Shaping an antibody Fv against gonadal protein gdl

The starting design is an antibody Fv that sits along a helical stretch and adjoining loop of gonadal protein gdl from Neoptera. The target sequence may be just one domain of that protein.

Target: MCHSYLQVYFSRKYQMRVPIELLSGLANCLLNDTVFEIVKGLMEIQHVTEKHLFQQRLQVINKHTLEIQNMVNTTPDPEQQEIQKAILLTRHKEELKQTDMKLVLQLDQKVIISLIKKNRLKLCWYNI

Starting design: VH: QVQLQQPGAEVVKPGASVRLSCKASGYSFKYYPMNWVKQRPGQGLEWIGNIDPKKGTINHNEKFKSKATLTADTSSSTAYMQLSSLTSDDSAVYYCARSASSVYIMFYWGQGTTLTVSS VL: DVQMTQSPASLSVSVGETVTITCRASENIMALLAWYQQKQGKSPQLLVYAADHLKAGVPSRFSGSGSGTQYSLKINSLQSEDFGSYYCQHGYTNPPTFGSGTKLEIK

In silico complex, binder last:
Amino acid sequence: MCHSYLQVYFSRKYQMRVPIELLSGLANCLLNDTVFEIVKGLMEIQHVTEKHLFQQRLQVINKHTLEIQNMVNTTPDPEQQEIQKAILLTRHKEELKQTDMKLVLQLDQKVIISLIKKNRLKLCWYNI
Amino acid sequence: QVQLQQPGAEVVKPGASVRLSCKASGYSFKYYPMNWVKQRPGQGLEWIGNIDPKKGTINHNEKFKSKATLTADTSSSTAYMQLSSLTSDDSAVYYCARSASSVYIMFYWGQGTTLTVSS
Amino acid sequence: DVQMTQSPASLSVSVGETVTITCRASENIMALLAWYQQKQGKSPQLLVYAADHLKAGVPSRFSGSGSGTQYSLKINSLQSEDFGSYYCQHGYTNPPTFGSGTKLEIK
Repeated sequence: MCHSYLQVYFSRKYQMRVPIELLSGLANCLLNDTVFEIVKGLMEIQHVTEKHLFQQRLQVINKHTLEIQNMVNTTPDPEQQEIQKAILLTRHKEELKQTDMKLVLQLDQKVIISLIKKNRLKLCWYNI
Repeated sequence: QVQLQQPGAEVVKPGASVRLSCKASGYSFKYYPMNWVKQRPGQGLEWIGNIDPKKGTINHNEKFKSKATLTADTSSSTAYMQLSSLTSDDSAVYYCARSASSVYIMFYWGQGTTLTVSS
Repeated sequence: DVQMTQSPASLSVSVGETVTITCRASENIMALLAWYQQKQGKSPQLLVYAADHLKAGVPSRFSGSGSGTQYSLKINSLQSEDFGSYYCQHGYTNPPTFGSGTKLEIK
């Protein structure tokens, strides 16, 4: 199912965007229950954010699919259909790349802001 | 083979109007937008606008919206551009060019019409 | 409007040399960048579309590259028939706009 594949792919990509060093530091800083609650909270924020960002990405993919379908339906000349397909695929690749960069920045900013607001992550990590 | 035929030259007086023509052959005229491009001597290229001959839909460069009126006649496979209230700034070579649908890349060009506005 | 900054404005080079012409867009144009050649007294002719796709019939010594806001046209092993003016043009949004051109003169 295309939905399941995209969710697995999208989840893998955004898991790499939460700094692994930060998550490892939190895991190694298991000196009290506050650290466990901070890690749990961060994982929850990441999962909710990833789900929202996946929906935004899917909207872009659906738009691109419709553009290809419309071009095929409205372009009678096979040579021009091939040229227009090459142009559309080039633009779609670049738009998706820009979308992915924007979504990664949104994820990083949301996670970082949440860490700053909790304060206690900073105290735990740097006291080790 | 795709061909776009334009008259070579037009000479007109300031304040007048002129209608430039672009006769297409070698393809199904009504399915592809026709574009118009201005080139002043020793200067760059400026896109004026395009027309979808089937639907009559026109996209203008805002700079030329009041200057240029685009039309197309599918029965004669001819695109037209009327330029109004001519001044010396309108003296240029004007090209018609066919783009692929929904993109602004010009795959086929006419020979150009040299418009001279002089008293 | 997207501004296209093309450089250099002119080049004087010998047959057999390799040249590179560059074009910068004021914003991301999603690789919808075309290159045109215009010989003296003639209409422009498409060389490259979508940044790096050669139009059918264009010699392989021409190549385009780039993405985002930075693009280039490379001409390897220049031939005498390659002299003329070269223009970049974005085809992403209305209005499409052209670079100021590069006049290529063969020594």

Residues are numbered sequentially along each chain, not by an antibody scheme. Binder residues carry a VH or VL label, and all others belong to the target.

At one end of the site, VH Tyr31 meets loop residue Pro76 and VH Tyr32 lies against Gln80. In the middle, CDR-H3 places VH Ala100 on Gln84, VH Val103 on Ile87, and VH Phe107 on Ile83 and Ile87. Framework residue VL Tyr49 shares those isoleucines, and VL Ala50 meets Thr90. Further along, VL Met30, VL Ala31, VL Leu32 and VL Tyr92 together cover the charged patch of Arg91, Glu94 and Glu95.

All structures and outcomes here are computational predictions, not experimental measurements of binding. Each round mutates the reference, the best design so far, and is compared with it.

What happens with VH Y31S, VH V103S and VL M30I, which replace side chains touching Pro76, Ile87 and the charged patch, respectively? The modelled interface deteriorates, and the starting design remains the reference. The Fv cannot be placed reliably, so there are no new contacts to read. Trimming side chains across the site may remove too much contact surface at once.

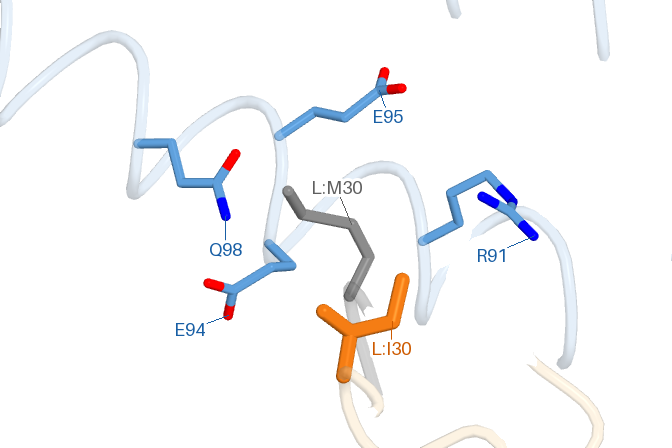
VL M30I beside Arg91, Glu94, Glu95 and Gln98, with the old side chain gray, the new one orange and target residues blue. Only one of the repeated predictions is pictured each time, with dashes for its possible hydrogen bonds; some don't hold up in repeat predictions, and the text doesn't count them.

How do VH A100V and VL M30Y fare, where the alanine meets Gln84 and the methionine spans Arg91, Glu94 and Glu95? The calculation favors the pair, and both enter the reference. VH Val100 stays on Gln84 and VL Tyr30 lies against the glutamates, while Arg91 loses its contacts with VL positions 30 and 92. The larger side chains may fill their spaces better, though neither can be credited alone.

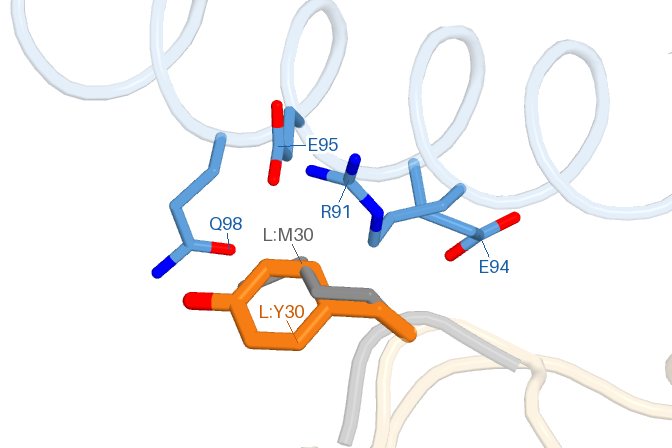
VL M30Y with Arg91, Glu94, Glu95 and Gln98.

What follows from VH V103S and VL Y30L, replacing the valine on Ile87 and the tyrosine on Glu94 and Glu95? The predicted effect is neutral, so the reference stays. VH Ser103 only grazes Ile87, but VL Leu30 reaches Arg91 and Gln98 as well as the glutamates, and the backbone of VH Ser101 gains a hydrogen bond to Gln84. These gains may offset the lost hydrophobic contact.

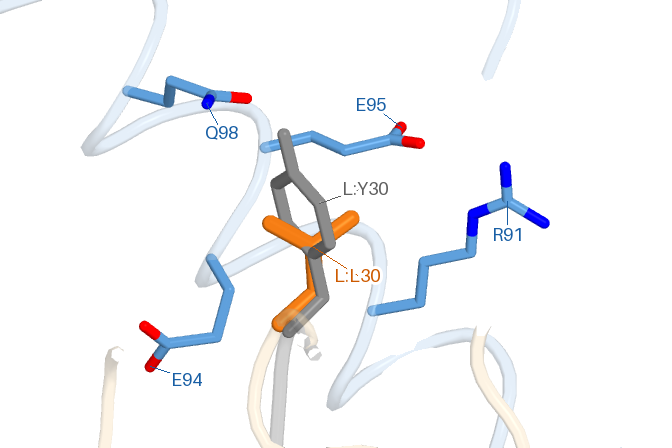
VL Y30L with Arg91, Glu94, Glu95 and Gln98.

What about VH V100F and VL A31H, which put rings in place of small residues touching Gln84 and Glu94? The calculation disfavors them, and they are dropped. VH Phe100 spreads over Gln80, Ile83 and Gln84, while VL His31 meets Thr90 instead of Glu94. Wider contact need not mean a better fit, and one or both rings may be too bulky so close to the target.

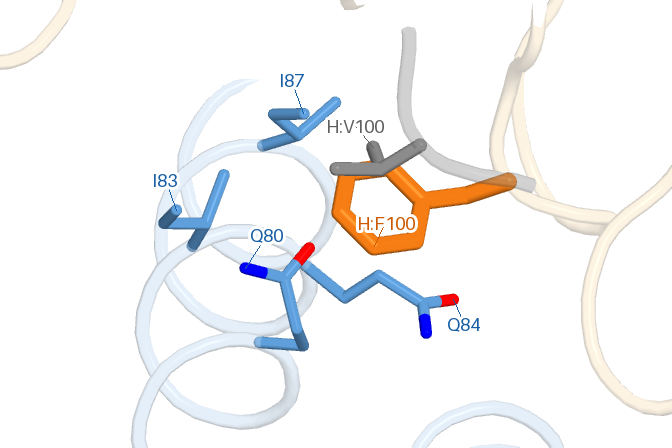
VH V100F with Gln80, Ile83, Gln84 and Ile87.

What do VH P33W and VH S102I do, at positions with no consistent hold on the target? The modelled interface is essentially unchanged, and neither is kept. The new side chains also fail to settle against the target, which probably explains why their extra hydrophobic surface adds nothing.

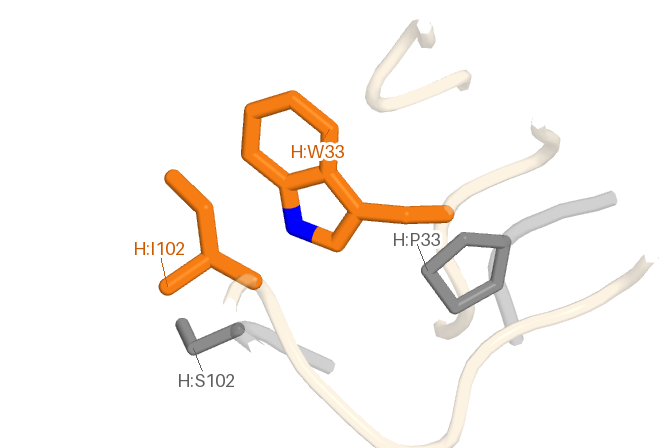
VH S102I and VH P33W, with no target residue near enough to draw.

Next, how does the design respond to VH Y32F and VH R98E? In the reference, the tyrosine hydrogen-bonds to Asp77 and rests on Gln80, which the arginine brushes. The pair is predicted to be strongly deleterious and is discarded. No dependable binding arrangement emerges. Phenylalanine lacks the hydroxyl for that hydrogen bond, and the charge reversal could repel Asp77 or disturb the base of CDR-H3. Either could be responsible.

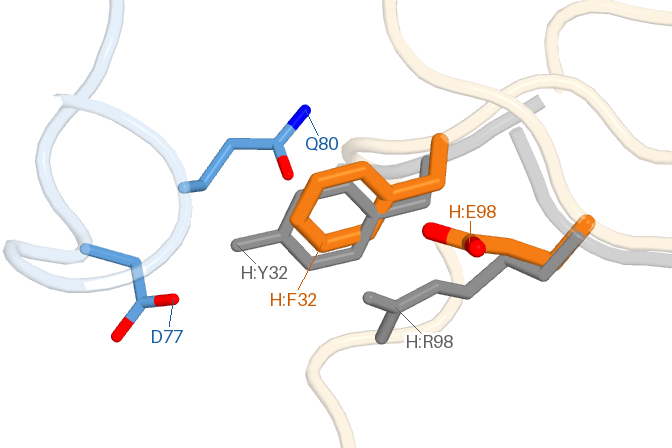
VH Y32F and VH R98E with Asp77 and Gln80.

Where do VL Y30V and VL L32T lead, given that the tyrosine covers the glutamates and the leucine covers Arg91? The modelled interface deteriorates, and the reference stands. VL Val30 touches all of these charged residues, but VL Thr32 scarcely reaches Arg91 and VL Ala31 loses Glu94. VH Val100 gains Ile83, and the backbones of VH Tyr31 and VH Ser101 bond to Gln80. Those gains apparently cannot make up for thinner coverage by CDR-L1.

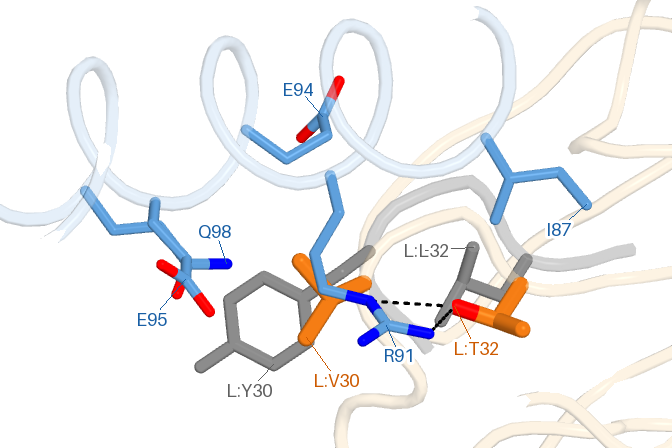
VL Y30V and VL L32T with Ile87, Arg91, Glu94, Glu95 and Gln98.

What comes of VH V100L, VL A31R and VL Y49L? The old residues touch Gln84, Glu94, and the Ile83 and Ile87 patch, respectively. The calculation strongly disfavors this set, and none is retained. The position of the Fv becomes uncertain, so the cause can only be guessed. As in round 4, VH position 100 and VL position 31 both grow, which again suggests crowding, but losing the ring over the isoleucines could matter too.

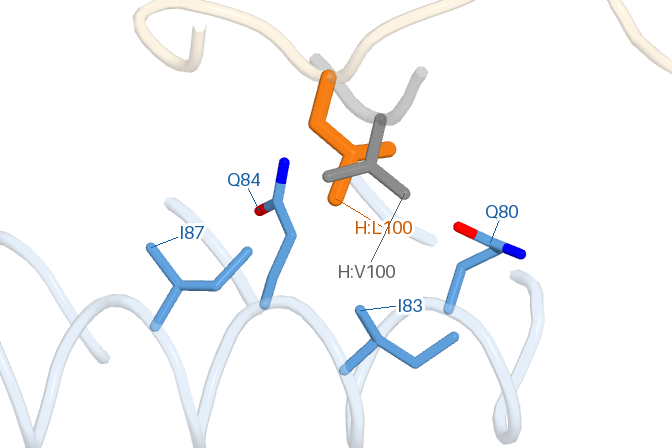
VH V100L with Gln80, Ile83, Gln84 and Ile87.

How do VH Y32D, VH S101T and VH F107L play out? The tyrosine holds Asp77 and Gln80, the serine skims Gln84, and the phenylalanine covers Ile83 and Ile87. They are predicted to be deleterious together and are left behind. VH Asp32 makes only a glancing contact with Gln84, VH Thr101 has no lasting partner, and VH Leu107 keeps Ile83 but loses Ile87. The design probably suffers from losing both polar and hydrophobic contacts.

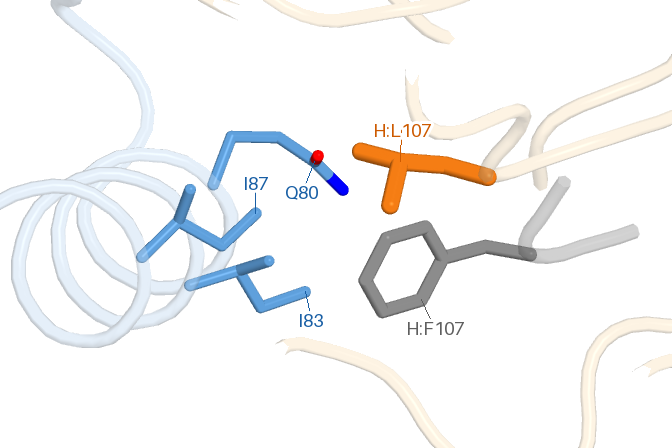
VH F107L with Gln80, Ile83 and Ile87.

What is the effect of VH Y32R and VL L32A, replacing the tyrosine at Asp77 and Gln80 and the leucine on Arg91? The modelled interface deteriorates, so the reference holds. Yet VH Arg32 forms salt bridges with Asp77 and Glu79, and both touches and hydrogen-bonds to Gln80. VH Val100 also gains Ile83, and the VH Ser101 backbone bonds to Gln84. VL Ala32, however, loses Arg91. Exposed salt bridges compete with water and may not repay that loss.

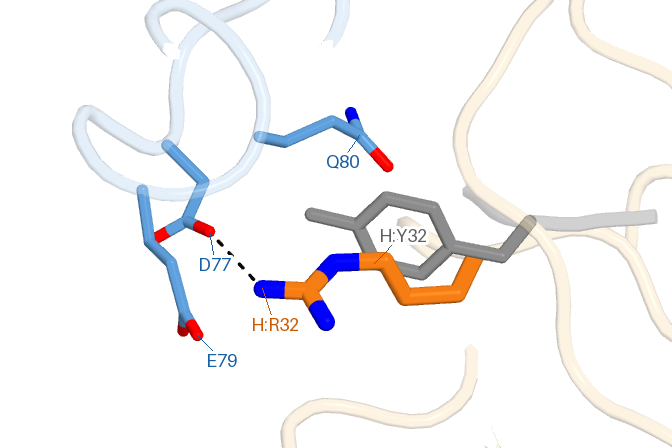
VH Y32R with Asp77, Glu79 and Gln80.

What about VH S101K and VH S102V, where the first serine skims Gln84 and the second has no regular partner? The modelled interface improves, and both join the reference. VH Lys101 only brushes Thr74 and Gln84, whereas VH Val102 settles against Gln84, Ile87 and Leu88. That hydrophobic contact is the likelier source of the gain. Isoleucine made no such contact in round 5, so size or the accompanying mutation may matter.

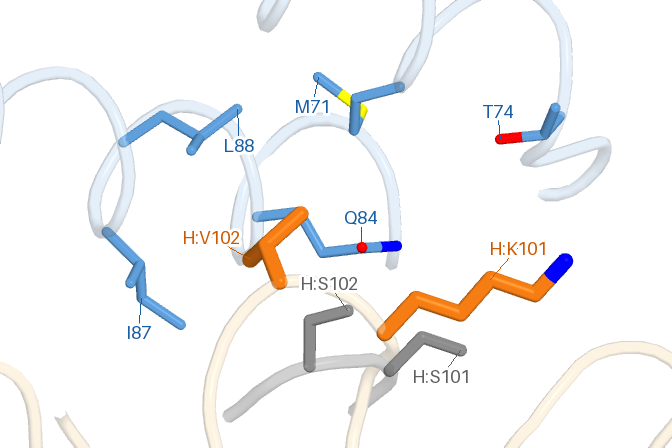
VH S102V and VH S101K with Met71, Thr74, Gln84, Ile87 and Leu88.

How do VL A31G and VL L32V compare with the alanine on Glu94 and the leucine on Arg91? They are predicted to be neutral and are not adopted. VL Gly31 lightly touches Thr90 and Glu94, and VL Val32 keeps Arg91. VL Tyr92 regains Arg91 and the VH Lys101 backbone bonds to Gln84, while VH Val102 loses Ile87. Unlike threonine or alanine, valine seems to preserve enough nonpolar contact with the arginine's long side chain.

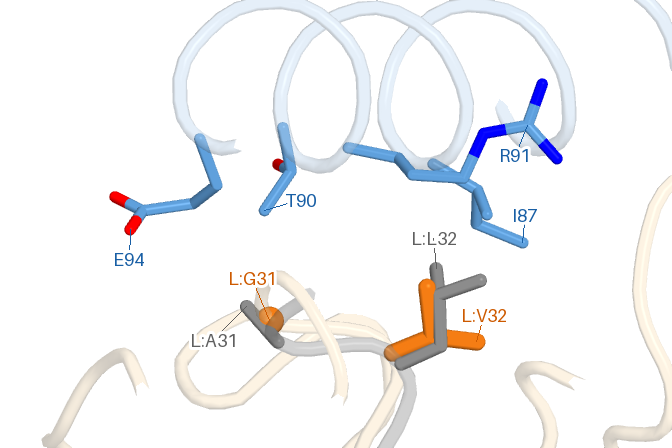
VL A31G and VL L32V with Ile87, Thr90, Arg91 and Glu94.

What results from VH V100T, VL L32V and VL Y92L? The valine touches Gln84 and the leucine Arg91, while the tyrosine has no persistent contact. The calculation shows no clear preference, leaving the reference in place. VH Thr100 keeps Gln84, plausibly because it shares valine's shape, and VL Val32 and VL Leu92 both meet Arg91. The VH Lys101 backbone bonds to Gln84, but VH Val102 loses Ile87 and VL Ala31 loses Glu94, perhaps cancelling the gains.

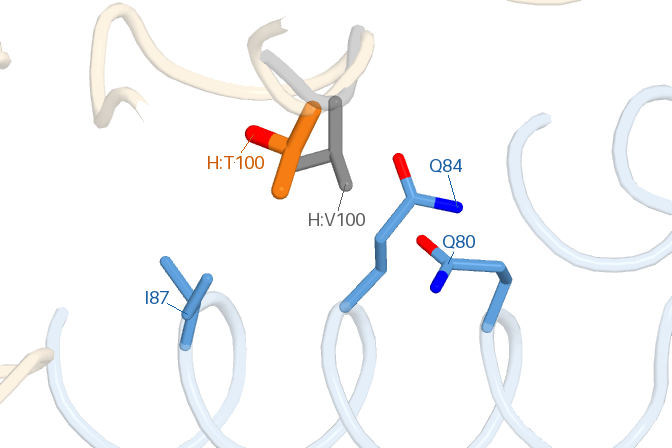
VH V100T with Gln80, Gln84 and Ile87.

What do VH K101N and VL A31G bring, replacing the lysine that brushes Thr74 and Gln84 and the alanine on Glu94? The modelled interface holds about level, and the pair is set aside. VH Asn101 makes a backbone hydrogen bond to Gln84 and VL His53 picks up Ala86, while VL Gly31 only grazes Thr90 and Glu94. Small gains and losses may balance.

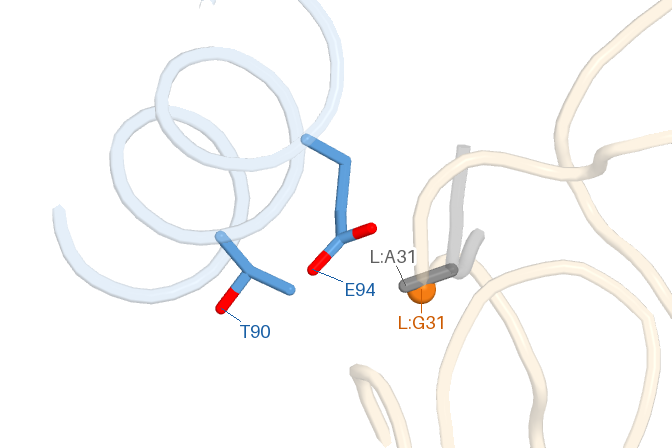
VL A31G with Thr90 and Glu94.

And how do VH K30T, VH K101N and VL Y92L fare? Of the old residues, only VH Lys101 has even a light, regular contact, with Thr74 and Gln84. The combination is predicted to be beneficial and becomes the reference. VH Asn101 again bonds to Gln84 through its backbone, VL Leu92 skims Arg91, and VH Tyr31 gains Asp77, while VH Thr30 has no consistent contact with the target. VH K101N and VL Y92L each appeared in a neutral round, and the contacts do not single out a cause.

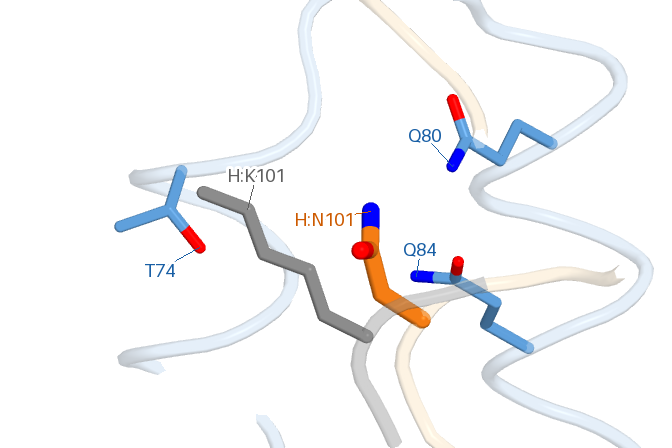
VH K101N with Thr74, Gln80 and Gln84.

This design is the best overall. It carries VH K30T, A100V, S101N and S102V, with VL M30Y and Y92L. The calculation favors it over the start by a wide margin, although confidence in its modelled interface is only moderate.

Final design: VH: QVQLQQPGAEVVKPGASVRLSCKASGYSFTYYPMNWVKQRPGQGLEWIGNIDPKKGTINHNEKFKSKATLTADTSSSTAYMQLSSLTSDDSAVYYCARSVNVVYIMFYWGQGTTLTVSS VL: DVQMTQSPASLSVSVGETVTITCRASENIYALLAWYQQKQGKSPQLLVYAADHLKAGVPSRFSGSGSGTQYSLKINSLQSEDFGSYYCQHGLTNPPTFGSGTKLEIK

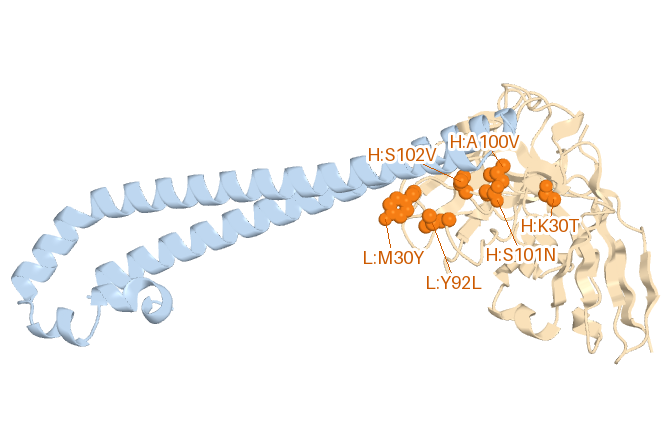
The whole final complex, with the target pale blue, the binder pale orange and side chains that differ from the start as orange spheres.

The predictions favor a binder that covers the hydrophobic center of the site and holds both polar ends. In the center, that means aromatic VH Phe107 and VL Tyr49 over Ile83 and Ile87, compact VH Val102 on Ile87 and Leu88, and VH Val103 on Ile87. Gln84 suits valine or threonine at VH position 100 and accepts a backbone hydrogen bond from VH position 101. At the loop end, the favored designs keep VH Tyr31 and VH Tyr32 against Pro76, Asp77 and Gln80.

At the charged end, the calculation prefers uncharged side chains that lie along the target's long ones: tyrosine or leucine at VL position 30 for Glu94 and Glu95, and leucine or valine at VL position 32 for Arg91. VL position 31 does best when small, and VL Asn28 adds a hydrogen bond to Gln98 in the final model.

The predictions argue against bulk at VH position 100 and VL position 31, replacing the interface tyrosines of CDR-H1 or the central aromatics, reversing the charge of VH Arg98, and uncovering Arg91, even alongside new salt bridges elsewhere. Because every round combines mutations, these preferences are inferred from patterns rather than established for single residues.